The target is the aldehyde-activating protein from Caballeronia.

Target sequence: MNRTPIHQGHCACGAVSVSVLAEPKEVNLCHCMTCRRIHGAPFAVYAIFERDAVEVSGDTIAWASSPTGRRHHCAACGSPIYLVFDGVPEIEVPAGIFDEAGLYPPAYEIWCKTAEPWHDARGRPRYPHSRPD

Starting binder, a nanobody numbered sequentially along its chain: EVQLVESGGGLVQAGGSLRLSCAASGFAVSTSIMGWYRQAPGKQRVVVASISSGGTTLYPDSVKGRFTISRDNAKNTVYLQMNSLKPEDTAVYYCAKVKRGHHGELVHWGQGTQVTVSS

Structure prediction before any mutation:
């Protein structure tokens, strides 16, 4: 690899690392119950990249979060690392694993029907389910 | 409105080739994830090729090296070149505009084109 990553991150224990070679295509904030349960948090922020712009090193365990979706977690500590879908040449990475704060402010919020009532979107567009195209 | 019209299907001998075309309207293929899916009788529709807006392609192992997805942005058209066809490739093939991801899915389908590979 001759290209220098622009940003880096890792799981809580350090066994799995992530390097990105480009800015994300999209960043969203999701309130769906799957995201809340996976992260143990009231919402999750995901950055979406071209699949070939993200390099992952270390052992992950995958589980089928949907018929086409696979969520990968660190094999040692269980941290969520990335999400891919069958036939989709994109990769979604939770923004919370990146080393630098402030990298990926969400542009909009999805699944707001299950958002905590105290959550303030601060003017971001809100969608009750998925973003309509 | 989004419309996808497949063509190029037909009957072909095993070992042969076919090229499918998908004429798109209502959106630009250059800005979208486009895919080819197939459905054999009694089976689920499964992806056989996809291409991102940035040109990244994906293929399942069952067709890798034999199928190639490409696009012509000026004609707003997506192609599937299928070589070394096998009887198990027999299916209805669908062009799709795909936005499938984190807790959301929106897929626009074409009407499909039949591909039959005889032994």
């Amino acid at each position: 690899m001759n290209r220098t990553p622009i940003h880096q991150g890792h799981c809580a224990c350090g066994a799995v690392s992530v390097s990105v070679l480009a800015e994300p295509k999209e960043v969203n904030l999701c309130h769906c119950m799957t995201c809340r349960r996976i992260h143990g948090a009231p919402f999750a922020v995901y950055a979406i990249f071209e699949r070939d712009a993200v390099e992952v090193s270390g052992d992950t365990i995958a589980w089928a979060s949907s018929p086409t979706g696979r969520r990968h977690h660190c094999a040692a500590c269980g941290s969520p690392i990335y999400l891919v879908f069958d036939g989709v040449p994109e990769i979604e990475v939770p923004a919370g694993i990146f080393d630098e704060a402030g990298l990926y402010p969400p542009a909009y919020e999805i699944w707001c029907k299950t958002a905590e009532p105290w959550h303030d979107a601060r003017g971001r567009p809100r969608y009750p389910h998925s973003r309509p195209d | 409105e989004v419309q996808l019209v497949e063509s190029g299907g037909g009957l072909v001998q095993a070992g042969g080739s076919l090229r499918l075309s998908c004429a798109a309207s209502g959106f630009a293929v250059s800005t979208s994830i486009m895919g080819w899916y197939r459905q054999a009788p009694g089976k689920q529709r499964v992806v056989v090729a996809s291409i991102s807006s940035g040109g990244t392609t994906l293929y399942p192992d069952s067709v890798k090296g034999r199928f190639t997805i490409s696009r012509d942005n000026a004609k707003n058209t997506v192609y599937l070149q299928m070589n070394s066809l096998k009887p198990e490739d027999t299916a209805v093939y669908y062009c799709a505009k795909v936005k499938r991801g984190h807790h959301g899915e929106l897929v626009h389908w074409g009407q499909g084109t039949q591909v039959t590979v005889s032994s």

All structures and binding outcomes here are computed predictions, not measurements.

## Variant 1: A28T and K99L

Q: The binder's A28, in CDR1, has no steady target contact, and K99, in CDR3, only grazes target D133. Suppose we introduce A28T and K99L. What happens to binding?

A: It probably weakens, so the starting design remains our reference. Neither new residue holds a contact, and binder L58 and H103 lose their packing against target R51 and T34, respectively. Removing a positive charge near D133 may matter, but we cannot separate the two mutations.

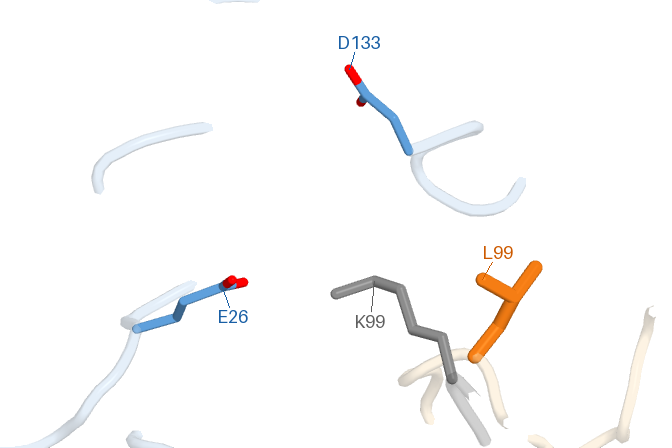
K99L near target E26 and D133, with the old side chain gray, the new one orange and target residues blue. The close-ups each come from a single predicted structure, whose polar contacts are dashed; only those that persist from model to model count as bonds in the text.

## Variant 2: T56H and H103Q

Q: In CDR2, T56 hydrogen-bonds to target E50 and D52 and rests against P89. In CDR3, H103 touches target C32, T34, C35 and W111 and hydrogen-bonds to R71 and S130. Does T56H with H103Q reduce affinity?

A: Yes, predicted affinity falls sharply, and the reference stays. The binder shifts: H56 has no steady contact, and its neighbor S52 loses a hydrogen bond to target E50. Q103 still touches target C32 and W111 and bonds to the backbone of M33 and T34. Histidine may be too bulky at position 56, though either mutation could contribute.

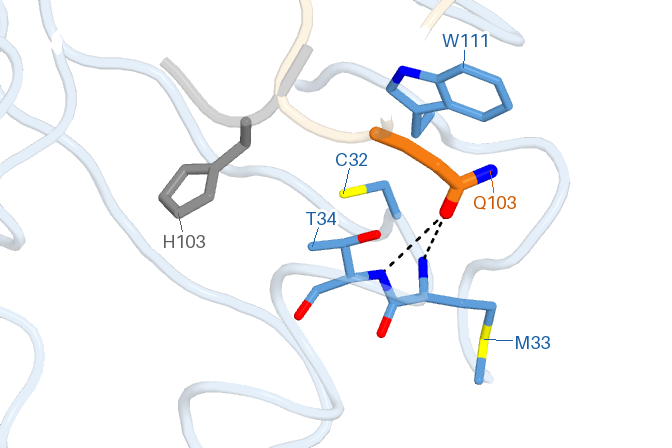
H103Q with target C32, M33, T34 and W111, the old binder overlaid on the new pose.

## Variant 3: S52G and G101D

Q: S52, in CDR2, hydrogen-bonds to target E50 and touches P89, while G101, in CDR3, brushes target F85 and E92. Should S52G with G101D count as a gain-of-binding variant?

A: No, it is predicted to lose heavily, and we discard it. The binder cannot be placed reliably, leaving no contacts to read. Plausibly, glycine gives up a useful hydroxyl, or aspartate is repelled by target E92.

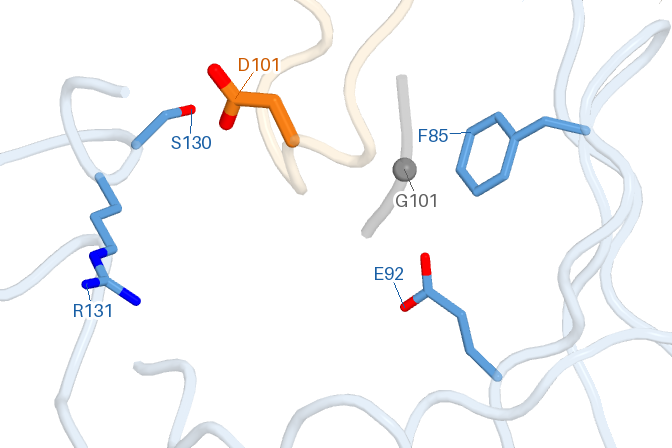
G101D overlaid on the earlier pose, with target F85, E92, S130 and R131.

## Variant 4: T56V and G101F

Q: Suppose T56V removes the hydroxyl that bonds to target E50 and D52, while G101F adds a ring where glycine skims target F85 and E92. What happens to binding?

A: Probably little at all, and the reference stands. V56 lies against target E50 and D52, and F101 against S130. Binder H103 gains a hydrogen bond to target W111, while some packing against R51 and T34 disappears. Valine resembles threonine in shape, so fit may matter more than hydrogen bonding at position 56, unless F101 masks a loss.

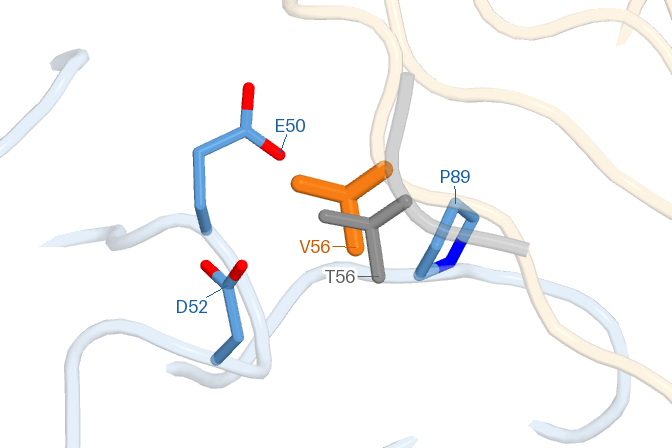
T56V beside target E50, D52 and P89.

## Variant 5: H102K and E105I

Q: In CDR3, H102 sits against target C30, C35, Y46 and L83 and hydrogen-bonds to E92, whereas E105 has no steady partner. Does H102K with E105I reduce affinity?

A: No, it raises predicted affinity, and this becomes the reference. K102 touches target C30, C35 and I110 and forms a salt bridge with E92. Binder R100 now pairs with E92 too, and I105 meets target F85. Better charge matching and added nonpolar contact could both help.

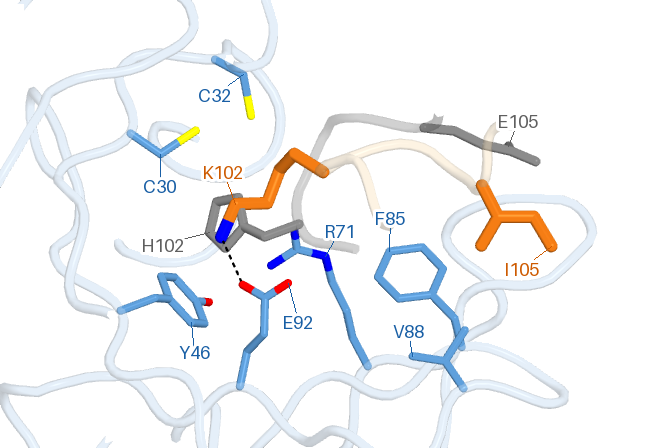
H102K and E105I among target C30, Y46, F85 and E92.

## Variant 6: S50Q and R100N

Q: S50, in CDR2, hydrogen-bonds to the backbone of target G87 and touches P89. R100, in CDR3, forms salt bridges with target E26, E90 and E92 and lies against I48 and F85. Is S50Q with R100N a gain-of-binding variant?

A: No, the predicted loss is large, so we keep the reference. No dependable binding arrangement emerges. Asparagine cannot form arginine's salt bridges, and glutamine may crowd the target's G87 loop.

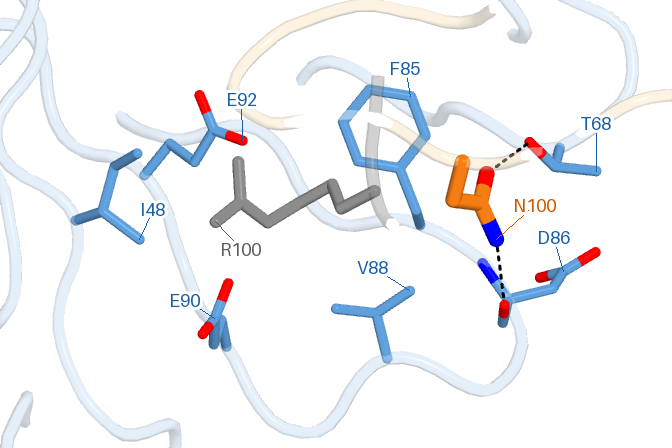
R100N with target I48, F85, E90 and E92.

## Variant 7: K102I

Q: The binder's K102 touches target C30, C35 and I110 and pairs with E92. If we introduce K102I alone, how does binding respond?

A: It likely weakens, and lysine stays. I102 nestles against target C30, C32, C35 and W111, but the salt bridge is gone. Nonpolar contact apparently cannot replace a positive charge that reaches E92.

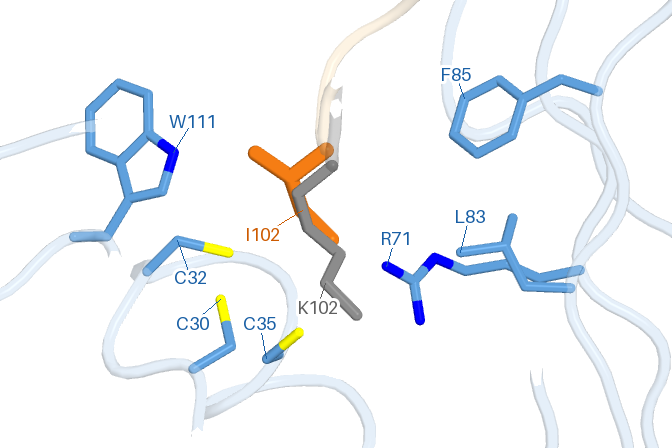
K102I among target C30, C32, C35 and W111.

## Variant 8: S52T and K97N

Q: The binder's S52 bonds to target E50 beside P89, and K97, in CDR3, forms a salt bridge with target D133. Does S52T with K97N lower affinity?

A: Yes, the modelled drop is steep, and neither mutation is kept. The binder's position becomes uncertain. Threonine retains a hydroxyl, but its extra methyl may not fit; losing the charge at position 97 could also be responsible.

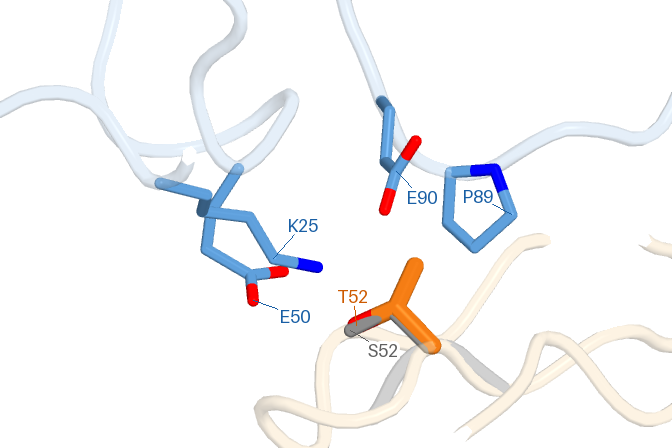
S52T overlaid on the earlier pose, with target K25, E50, P89 and E90.

## Variant 9: S50V

Q: Return to binder S50, which bonds to the backbone of target G87 and touches P89. Should S50V be considered a gain-of-binding variant?

A: No, predicted binding is far weaker, so serine stays. V50 still touches target P89 but cannot make the hydrogen bond, and the binder's framework V47 loses contact with G87. Alongside the glutamine variant, this suggests a need for a side chain that is both small and polar.

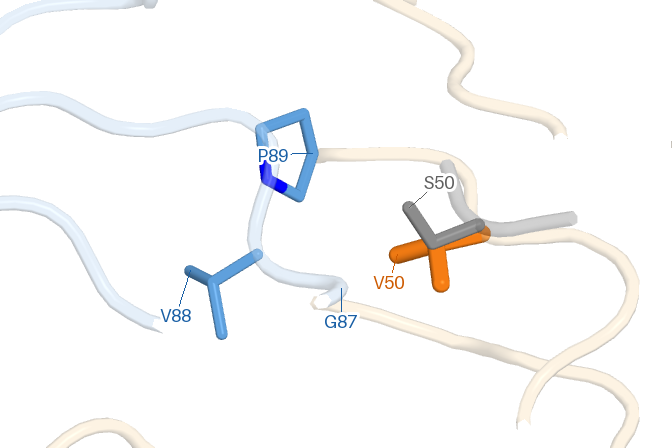
S50V beside target G87, V88 and P89.

## Variant 10: T56K

Q: The binder's T56 hydrogen-bonds to the target's acidic E50 and D52 and touches P89. Suppose we introduce T56K. What happens to binding?

A: It probably weakens greatly, and the reference holds. K56 does form a salt bridge with target D52 and touches E50, but threonine's hydrogen bonds and P89 contact vanish. Compare the valine and histidine variants: a compact shape seems to matter more here than opposite charge.

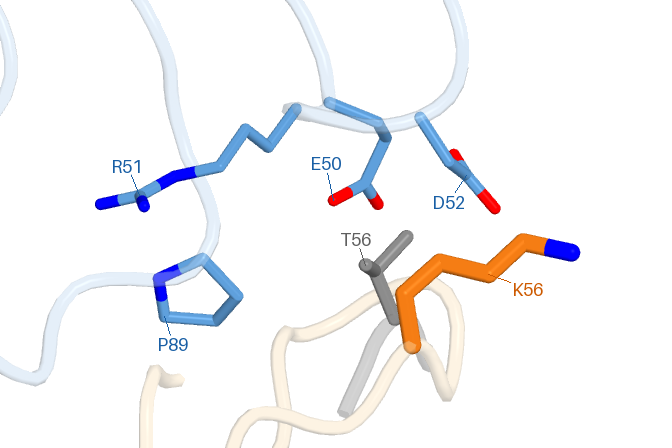
T56K with target E50, R51, D52 and P89.

## Variant 11: K99R and H103L

Q: In the reference, K99 pairs with target D133 and bonds to the backbone of R131. H103 touches target C32 and W111, and its backbone bonds to S66. Does K99R with H103L reduce affinity?

A: No, predicted affinity stays about level, and we retain the reference. R99 reproduces lysine's contacts, while L103 keeps only target W111. Preserving the charge at 99 and the tryptophan contact at 103 may be enough.

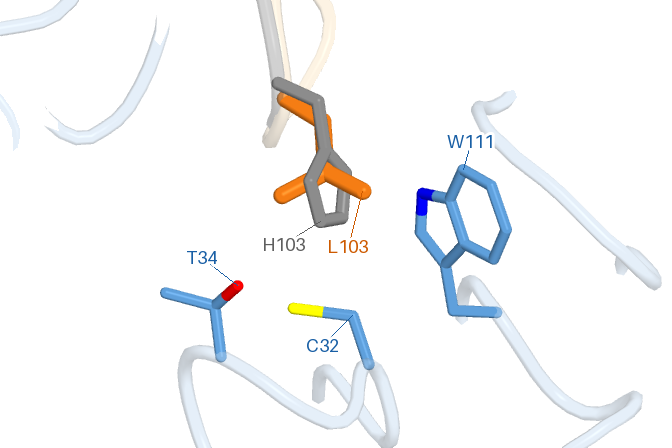
H103L near target C32, T34 and W111.

## Variant 12: S52Q and G54H

Q: In CDR2, both S52 and the backbone of G54 hydrogen-bond to target E50. Should S52Q with G54H count as a gain-of-binding variant?

A: No, a severe loss is predicted, and we set it aside. The binder finds no convincing placement. Larger side chains may disrupt this turn's close approach to target E50. Each S52 replacement has fared badly, though always alongside another mutation.

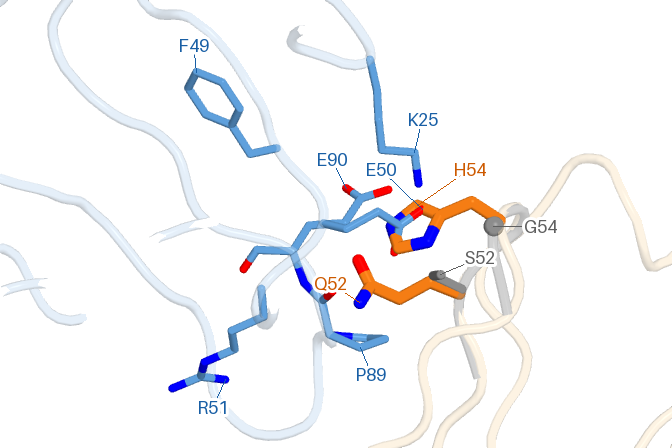
S52Q and G54H overlaid on the earlier pose, with target K25, E50, R51 and P89.

## Variant 13: G101L

Q: The binder's G101 makes only glancing contact with target F85, E92 and S130. If we introduce G101L, what happens to binding?

A: It likely improves, and L101 joins the reference. Leucine rests against target S130, while binder K102 trades contact with target C35 for L83. Leucine may fill spare room or settle the loop. Phenylalanine also reaches S130, without a net gain when paired with T56V, so that contact may not be the whole explanation.

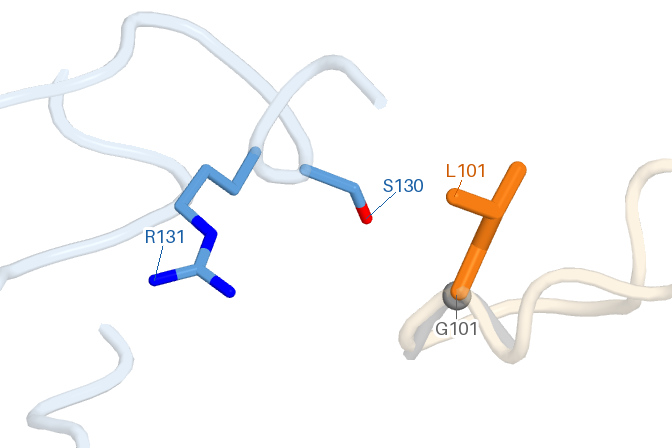
G101L beside target S130 and R131.

## Variant 14: R100L

Q: The binder's R100 pairs with target E26, E90 and E92 and lies along I48, F85 and V88. Does R100L reduce affinity?

A: Yes, computed affinity falls, so arginine stays. L100 touches target F85, V88 and E90 but makes no salt bridges, and binder K102 loses target L83. Arginine probably suits this patch by offering both a hydrocarbon stem and a charged tip.

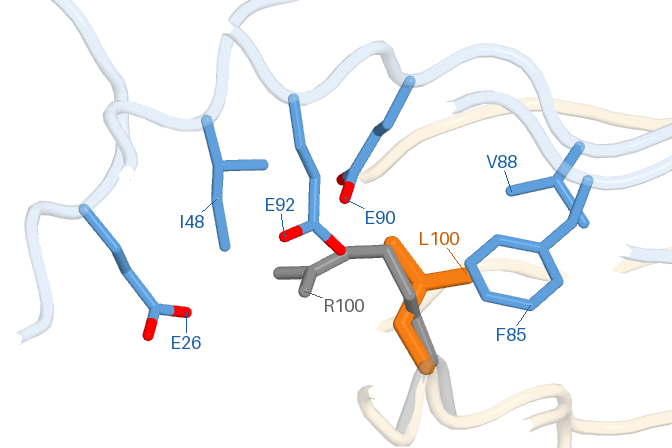
R100L among target E26, F85, V88, E90 and E92.

## Variant 15: H103D

Q: The binder's H103 now leans on target C32 and W111. Is H103D a gain-of-binding variant?

A: No, it is predicted to be neutral, and the reference is unchanged. D103 keeps target W111 and loses C32. Leucine does much the same, suggesting that this position depends little on side-chain chemistry.

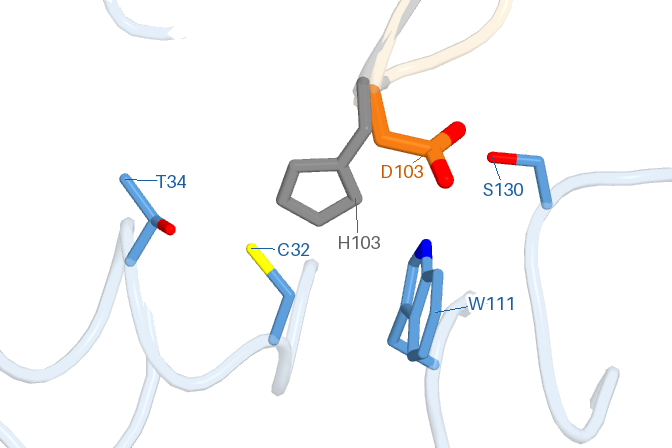
H103D with target C32, T34, W111 and S130.

## Variant 16: K99R and G104D

Q: In the current CDR3, K99 simply rests against target D133, and G104 grazes target S66, T68 and F85. Suppose we introduce K99R and G104D. What happens to binding?

A: It likely improves, and both mutations enter the reference. R99 forms a salt bridge with target D133 and bonds to the backbone of R131. D104 touches target S66 and hydrogen-bonds to T68's side chain and backbone, while binder H103 and I105 gain contacts with that same loop. K99R appears earlier in a neutral variant, which hints at a role for D104, but nothing isolates it.

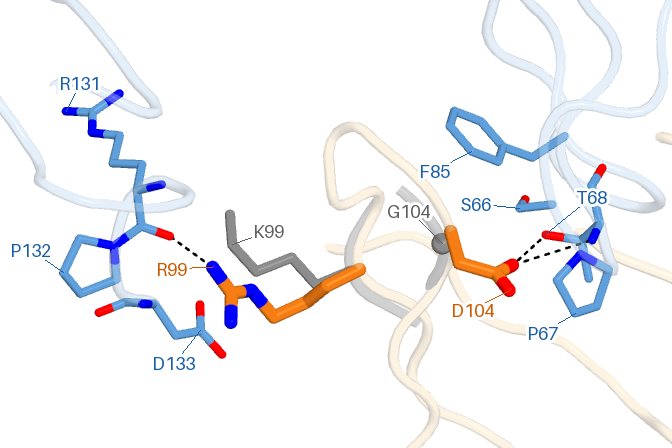
G104D and K99R with target S66, T68, R131 and D133.

## What the target favors

The best design carries K99R, G101L, H102K, G104D and E105I, and is predicted to bind far better than the start, with a confidently modelled interface.

Final sequence: EVQLVESGGGLVQAGGSLRLSCAASGFAVSTSIMGWYRQAPGKQRVVVASISSGGTTLYPDSVKGRFTISRDNAKNTVYLQMNSLKPEDTAVYYCAKVRRLKHDILVHWGQGTQVTVSS

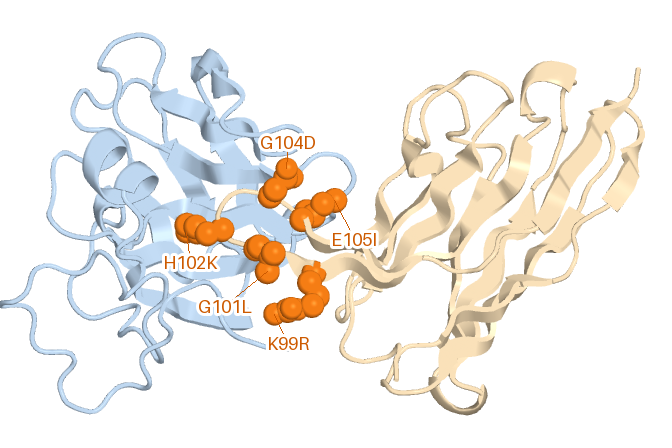
The final complex, with the target pale blue, the binder pale orange and the mutated side chains as orange spheres.

In CDR2, the predictions favor small residues fitted against target E50, D52 and the G87–P89 loop: serine at 50, a compact side chain such as threonine at 56 and, on less direct evidence, S52 and G54.

In CDR3, they favor long, positive side chains facing the target's acids: R100 toward E26, E90 and E92, K102 toward E92 and, less certainly, K97 and R99 toward D133. Leucine suits position 101. Aspartate at 104, by target T68, and isoleucine at 105, by target F85, each belong to a favorable pair of mutations, while position 103 tolerates leucine or aspartate.

The predictions argue against enlarging the small CDR2 residues, even to gain a salt bridge, and against trading the hydroxyl at 50 or the charges at 100 and 102 for nonpolar contact alone.